The binder in this story, a nanobody, covers a patch of loops edged by strands and helices on a DUF2442 domain-containing protein from Actinomycetota. The surface mixes acidic side chains with a hydrophobic valine and phenylalanine and stretches of accessible backbone.

Target sequence: MRSTPLLVSATPTEGYGVHVVFEDGTAGDVDLSYLPDRGGVFAPLQDEEYFGRLRADAEAGTIVWPNDADIAPETLYAHARGRQAATA

Starting nanobody: QVQLVESGGRLVQTGGSLRLSCAASGDTDNIARMGWFRQAPGKEREFVAAIRIFSRRTYYADSVAGRFTISRDNAKNTVALQMNSLKPEDTAIYYCAAKVAKPDGDAYDYWGQGTQVTVSS

Folding the sequences together gives this model.
Amino acid sequence: MRSTPLLVSATPTEGYGVHVVFEDGTAGDVDLSYLPDRGGVFAPLQDEEYFGRLRADAEAGTIVWPNDADIAPETLYAHARGRQAATA
Amino acid sequence: QVQLVESGGRLVQTGGSLRLSCAASGDTDNIARMGWFRQAPGKEREFVAAIRIFSRRTYYADSVAGRFTISRDNAKNTVALQMNSLKPEDTAIYYCAAKVAKPDGDAYDYWGQGTQVTVSS
């Protein structure tokens, strides 16, 4: 039924980069620099310090920022798999 | 500044199905979650289901888990509640609610007018 594993950890790296780890062991660095341009709930992310206040939220199964904005975990997982193949 | 309009409530038989819809309009860019609550006669309003707009993570009250499904329709700010295997105890006014993205905000900020669902024996 559910095809995307839950997010276990998310650690800001540089700029808008985040190292993510999923419950199935998949891990990688993802670039989230596209989010601030989407506006709305993501507008505060133009501040990189605010961006870094993200957390891996067990309830949501993905990255959540302090204003309760989140993103599709499938996007993170797909990027981590592609990036993992290049970096891992 | 956000208007929520529910639709779809009506009389159905026990065991039947019903789909509720909620359209959000106005200043919707900051909505982070939408959900459904219900209130039966003589009872407190209770949580039914919610969905996070961007991750689409869903949440259900135990009393409806496995029978009800919340989803986003094709429009970004429109959600639906598919209710299957309806029981008389599901009879209630169903309210759509929206929570904006803001620091320290836990309560739902906007509420619709409600739509009556009646499940007959």

Numbering runs sequentially along each chain rather than following an antibody scheme. All three binding loops, CDR1, CDR2 and CDR3, touch the target from the start. In each round, a script makes one or more substitutions in the best binder so far, called the reference. Every structure and change in binding described here is computed, not measured.

Round 1. Should we expect Arg33 to Lys to make the nanobody bind worse than the reference?

Prediction: Yes, worse. In CDR1, Arg33 forms a salt bridge with the target's Asp68, whereas Lys makes no lasting contact. Both are positive, so arginine's longer reach and broad guanidinium group probably matter. The starting design remains the reference.

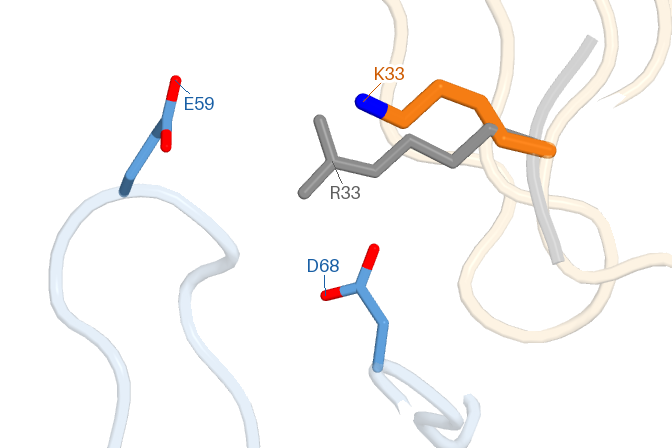
Arg33 to Lys near target Glu59 and Asp68, with the old side chain gray, the new one orange and target residues blue. Dashes in these pictures mark polar contacts in a single prediction; the text follows the consensus of the predictions, so the two can differ.

Round 2. Would Lys99 to Arg be preferred over the reference for engaging the target?

Prediction: Yes, it binds better. Lys99 in CDR3 only grazes the target's Asp68, but Arg forms a salt bridge with it. The charge is unchanged, which suggests that arginine simply meets this carboxylate with better geometry. Arg99 is carried forward in the new reference.

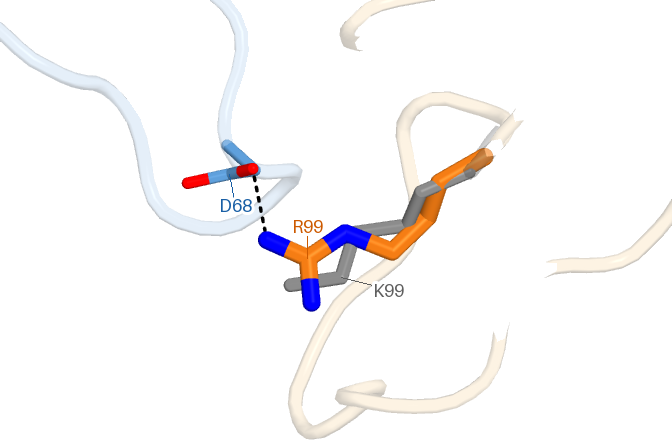
Lys99 to Arg beside target Asp68.

Round 3. Does Ser55 to Gly strengthen or weaken the complex?

Prediction: It weakens it. Ser55 in CDR2 hydrogen bonds to the target's Asp70 through both backbone and side chain, and Gly keeps only the backbone bond. Nearby, binder Arg52 gains a salt bridge with target Asp57, but binder Arg52 and Arg57 lose hydrogen bonds to the target's backbone. The serine hydroxyl may help position the whole loop.

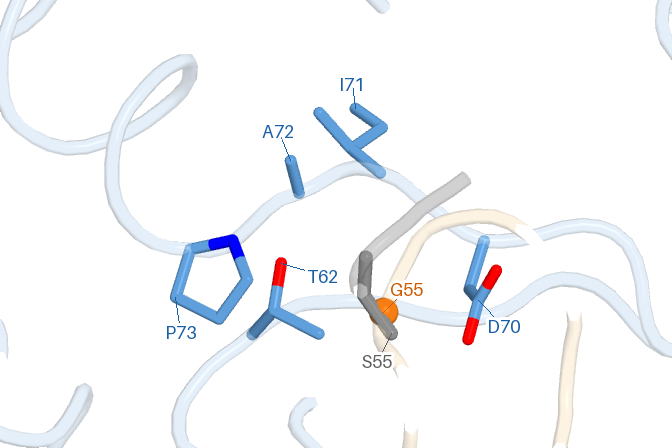
Ser55 to Gly with target Thr62, Asp70, Ile71, Ala72 and Pro73.

Round 4. With Arg99 now in the binder, is Arg33 to Lys expected to bind worse than the reference?

Prediction: Yes, far worse. Position 33 again loses its salt bridge to the target's Asp68. Having Arg99 on the same aspartate apparently does not make Arg33 redundant.

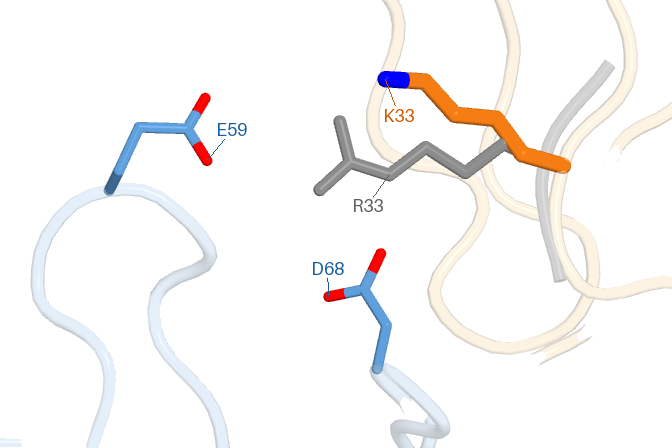
Arg33 to Lys near target Glu59 and Asp68.

Round 5. Would Ala101 to His engage the target better than the reference does?

Prediction: No, the reference binds far better. Ala101 in CDR3 rests against the target's Val41 and Asn67. With His, the nanobody cannot be placed reliably on the target, plausibly because a ring does not fit where a methyl group sits.

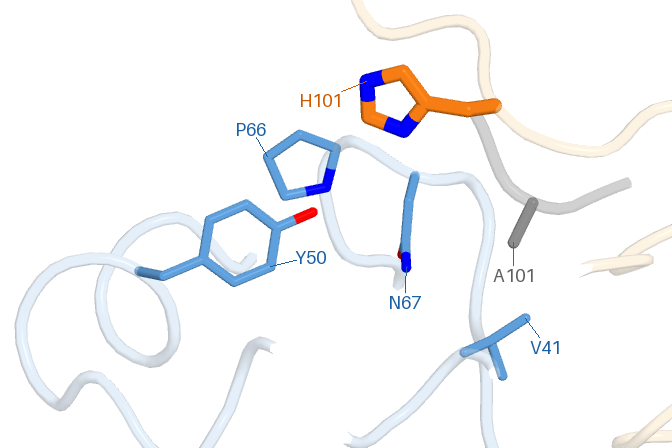
Ala101 to His among target Val41, Tyr50, Pro66 and Asn67.

Round 6. Is the complex stronger or weaker with Arg57 to Asn?

Prediction: Much weaker. Arg57 in CDR2 lies against the target's Ala60 and hydrogen bonds to the backbone of its Glu59. The shorter Asn still touches Ala60 and bonds to that residue's backbone instead. A positive charge also disappears near an acidic surface, but this modest change in contacts does not explain so large a drop.

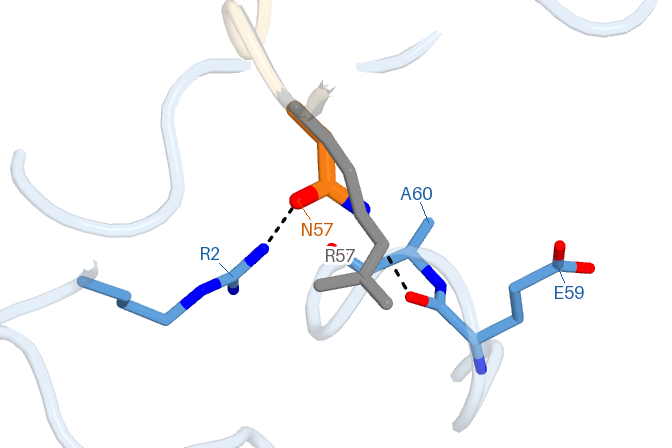
Arg57 to Asn with target Arg2, Glu59 and Ala60.

Round 7. Should Ala32 to Ser, Arg33 to Lys and Ala101 to Gln together lower the predicted binding?

Prediction: Yes, by a wide margin. In the reference, binder Ala32 brushes the target's Asp68, Arg33 pairs with that aspartate, and Ala101 sits against target Val41 and Asn67. The variant has no dependable binding arrangement. Lys33 is already unfavorable alone, so the cost of the other two substitutions is unknown.

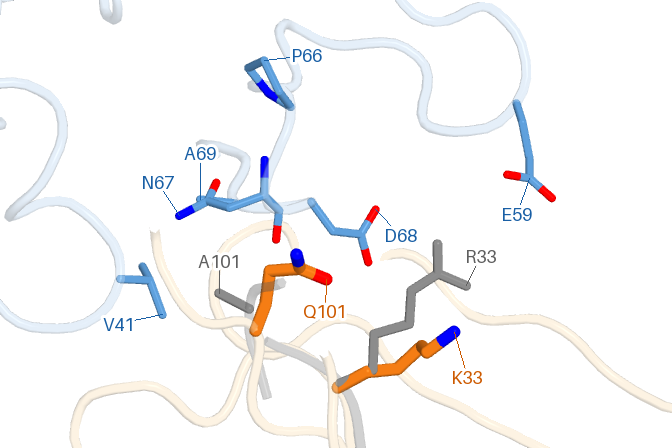
Ala101 to Gln and Arg33 to Lys, laid onto the earlier design's pose near target Val41, Asn67 and Asp68.

Round 8. Would Ala101 to Leu be preferred over the reference?

Prediction: No, it binds far worse. A larger hydrophobic group might seem a good partner for the target's Val41, yet alanine's contacts give way to an uncertain pose. Since His and Leu differ chemically and fare alike, size is the likely problem.

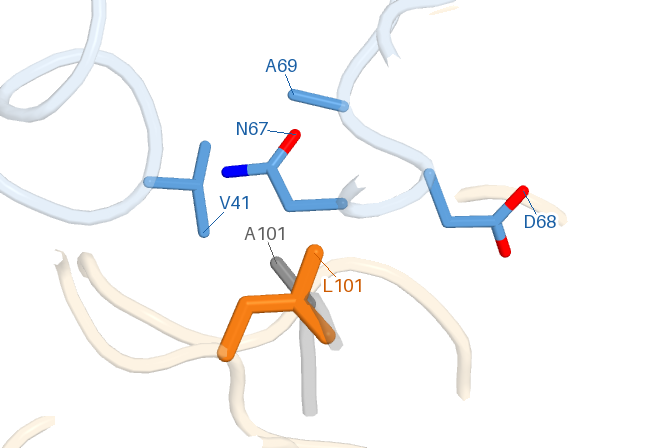
Ala101 to Leu with target Val41, Asn67, Asp68 and Ala69.

Round 9. Do Asp29 to Tyr, Ala32 to Tyr and Arg33 to Lys strengthen or weaken the complex?

Prediction: They weaken it greatly. In the reference, this stretch of CDR1 holds the backbone of target Val41 through Asp29 and the charge of target Asp68 through Arg33. No trustworthy pose emerges for the variant. Two new aromatic rings may crowd the loop, but their effect cannot be separated from that of Lys33.

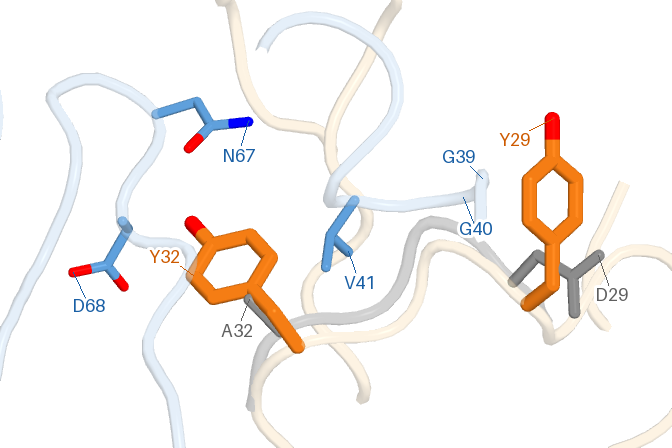
Asp29 to Tyr and Ala32 to Tyr, laid onto the earlier design's pose near target Gly40, Val41 and Asp68.

Round 10. Is Arg99 to Asn expected to bind worse than the reference?

Prediction: Yes, worse. The short, neutral Asn touches the target's Asp68 but cannot form a salt bridge, and binder Lys102 loses its backbone hydrogen bond with target Asn67. New contacts elsewhere, including binder Asn30 against target Gly40, apparently do not compensate. Arg99 stays.

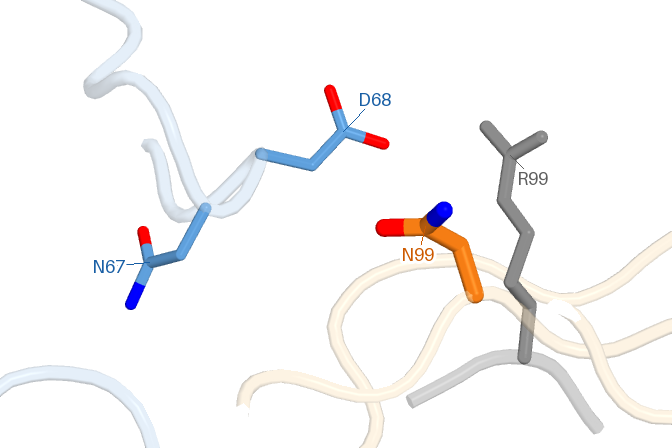
Arg99 to Asn beside target Asn67 and Asp68.

Round 11. Would a variant with Arg33 to Lys, Arg52 to Phe and Lys102 to Thr be favored over the reference?

Prediction: No, the reference binds far better. Arg52 in CDR2 forms salt bridges with the target's Asp68 and Asp70, which Phe cannot do. The variant's placement is unresolved, so the fate of the backbone bond at binder position 102 is unclear. Removing two arginines from the acidic loop is a likely cause, though no single substitution can be blamed.

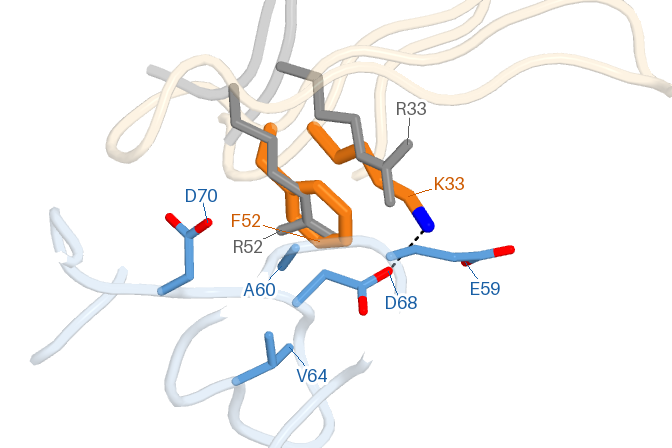
Arg52 to Phe and Arg33 to Lys with target Glu59, Ala60, Val64, Asp68 and Asp70.

Round 12. Does Tyr59 to Phe tighten or loosen the complex?

Prediction: It loosens it considerably. This CDR2 residue loses only a hydroxyl, and either ring lies against the target's Glu59. Over in CDR1, a hydrogen bond to the backbone of target Val41 passes from Asp29 to Asn30. The binder may shift a little, but the local contacts leave the large penalty unexplained.

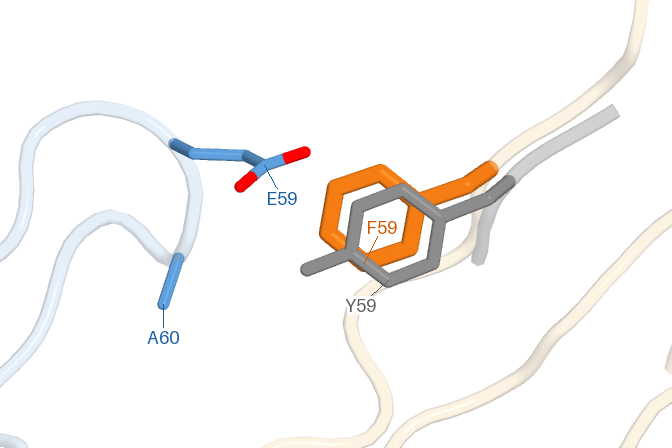
Tyr59 to Phe beside target Glu59 and Ala60.

Round 13. Should we expect poorer binding from Phe54 to Val, Ser55 to Arg and Thr58 to Val?

Prediction: Yes, far poorer. In CDR2, Phe54 covers the target's Val41 and Phe42, Ser55 bonds to target Asp70, and Thr58 has no stable target contact. The variant cannot be positioned with confidence. Reduced hydrophobic coverage and a bulky replacement for serine could both contribute.

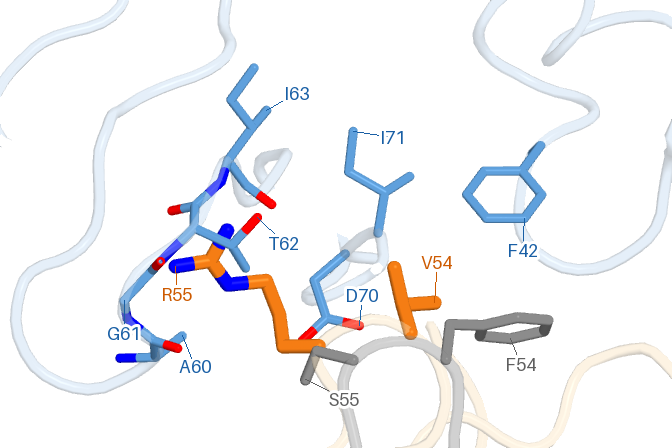
Ser55 to Arg and Phe54 to Val, laid onto the earlier design's pose near target Phe42, Thr62 and Asp70.

Round 14. Would Arg33 to Lys, Arg57 to Pro and Arg99 to Lys together be preferred over the reference?

Prediction: No, the variant binds far worse. Its pose is uncertain, and it replaces two arginines that pair with the target's Asp68, each favored over Lys in earlier rounds. Pro also cannot reproduce the hydrogen bond from binder Arg57 to target Glu59, though its share of the loss is unknown.

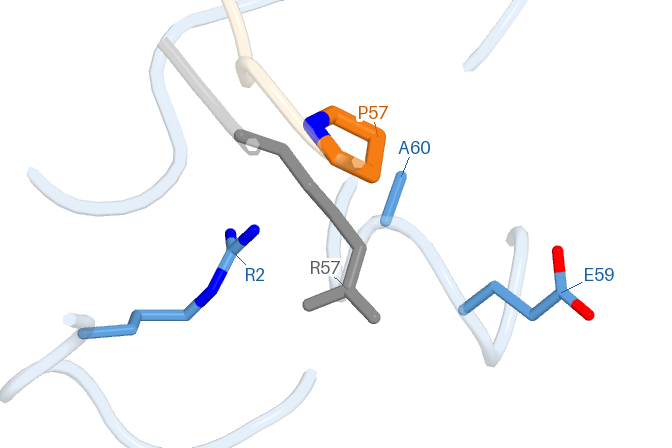
Arg57 to Pro with target Arg2, Glu59 and Ala60.

Round 15. Does Arg33 to Tyr strengthen or weaken the complex?

Prediction: It weakens it sharply. Tyr can donate a hydrogen bond but has no positive charge to offer the target's Asp68, and no reliable pose results. Together with the Lys variants, this suggests that the position needs both arginine's charge and its shape.

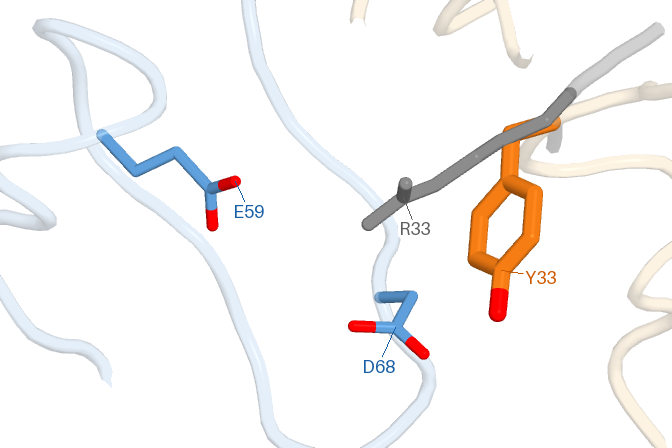
Arg33 to Tyr near target Glu59 and Asp68.

Round 16. Is Pro103 to Asp expected to bind worse than the reference?

Prediction: No, it should bind better. Pro103 in CDR3 only skims the target's Pro66 and Asn67. Asp hydrogen bonds to target Tyr50 and settles against both Tyr50 and Pro66. A carboxylate is a good acceptor for a tyrosine hydroxyl, and removing proline may also let the loop adjust. Asp103 joins Arg99 in the reference.

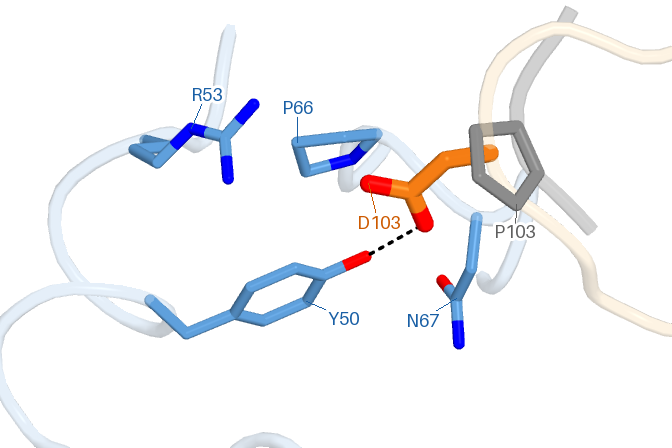
Pro103 to Asp with target Tyr50, Arg53, Pro66 and Asn67.

Round 17. Would Ala32 to Leu engage the target better than the reference does?

Prediction: No, far less well. Ala32 in CDR1 lightly touches the target's Val41 and Asp68, while Leu presses against both and the adjacent Ala69. Meanwhile, binder Asp29, Lys102 and Asp103 lose their hydrogen bonds to target Val41, Asn67 and Tyr50, respectively. The added bulk seems to gain local packing by prying other contacts apart.

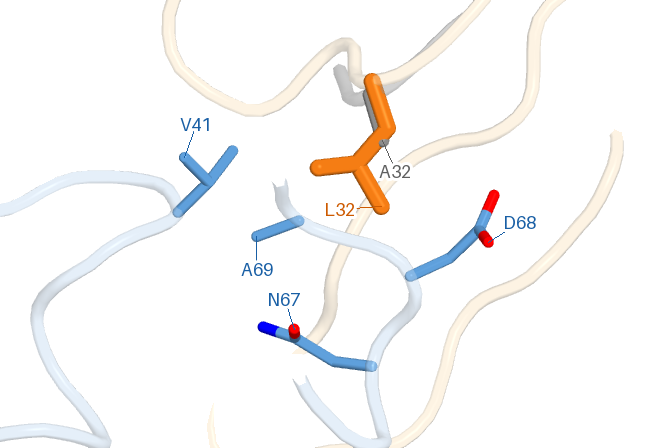
Ala32 to Leu among target Val41, Asn67, Asp68 and Ala69.

Round 18. Is the complex stronger or weaker with Lys102 to His?

Prediction: Weaker. With either residue, this CDR3 position makes the same backbone-to-backbone hydrogen bond with the target's Asn67, so the contacts do not account for the result. Reduced positive charge or altered loop preferences are possibilities. Lys102 stays.

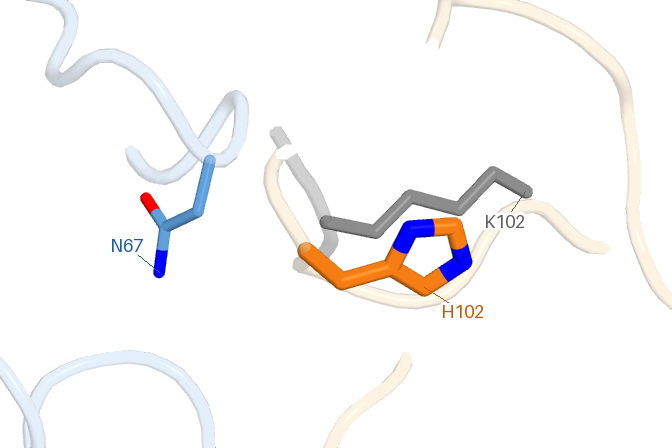
Lys102 to His beside target Asn67.

Round 19. Should Asp29 to Leu, Arg57 to His and Asp104 to Glu together lower the predicted binding?

Prediction: No, they improve it. Leu29 in CDR1 keeps the backbone bond with the target's Val41. His57 in CDR2 lies against target Glu59 and Ala60 without arginine's hydrogen bond, and Glu104 in CDR3 gives up a faint contact with target Pro66. Elsewhere, binder Asn30 and Asp103 gain packing against target Gly40 and Asn67, respectively, while binder Arg52 leaves target Ala60. The overall fit may be better, but no one substitution can take the credit. All three are kept.

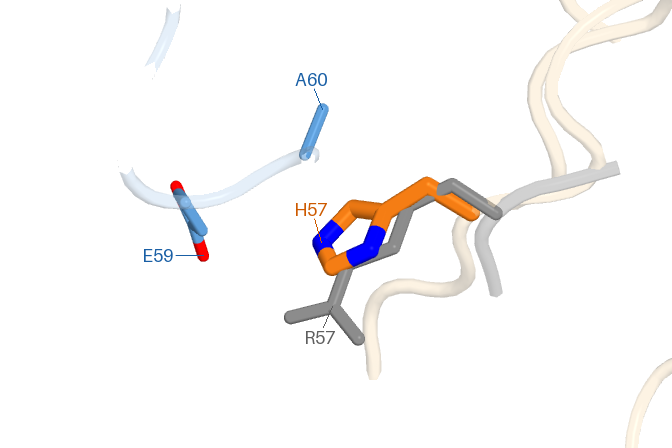
Arg57 to His beside target Glu59 and Ala60.

The best design overall therefore carries Asp29 to Leu, Arg57 to His, Lys99 to Arg, Pro103 to Asp and Asp104 to Glu. It is predicted to bind far better than the starting nanobody, and its interface is modelled with confidence.

Final nanobody: QVQLVESGGRLVQTGGSLRLSCAASGDTLNIARMGWFRQAPGKEREFVAAIRIFSRHTYYADSVAGRFTISRDNAKNTVALQMNSLKPEDTAIYYCAARVAKDEGDAYDYWGQGTQVTVSS

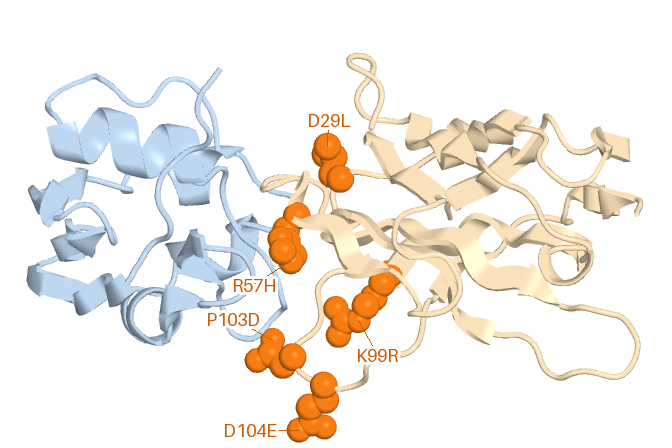
The whole final complex, with the target pale blue, the binder pale orange and side chains that differ from the start as orange spheres.

So what does this target want from a binder? The predictions favor arginines around its acidic loop: binder Arg33, Arg52 and Arg99 all pair with target Asp68, and Arg52 also reaches target Asp70. Lysine is a poorer substitute at both 33 and 99. The predictions also favor short hydrogen-bonding side chains, with Ser55 facing target Asp70 and Asp103 facing target Tyr50.

Binder rings supply much of the packing: Phe54 on target Val41 and Phe42, and Tyr59 and His57 on target Glu59, although neither Phe54 nor His57 is tested in isolation. Binder positions 29 and 102 bond through their backbones, with Asp or Leu accommodated at 29 and Lys preferred over His at 102.

Finally, the predictions argue against extra bulk at binder positions 32 and 101, where alanine fares best among the residues tried. They also disfavor Asn at 57 and Phe at 59, two substitutions that preserve local packing yet carry a large computed cost.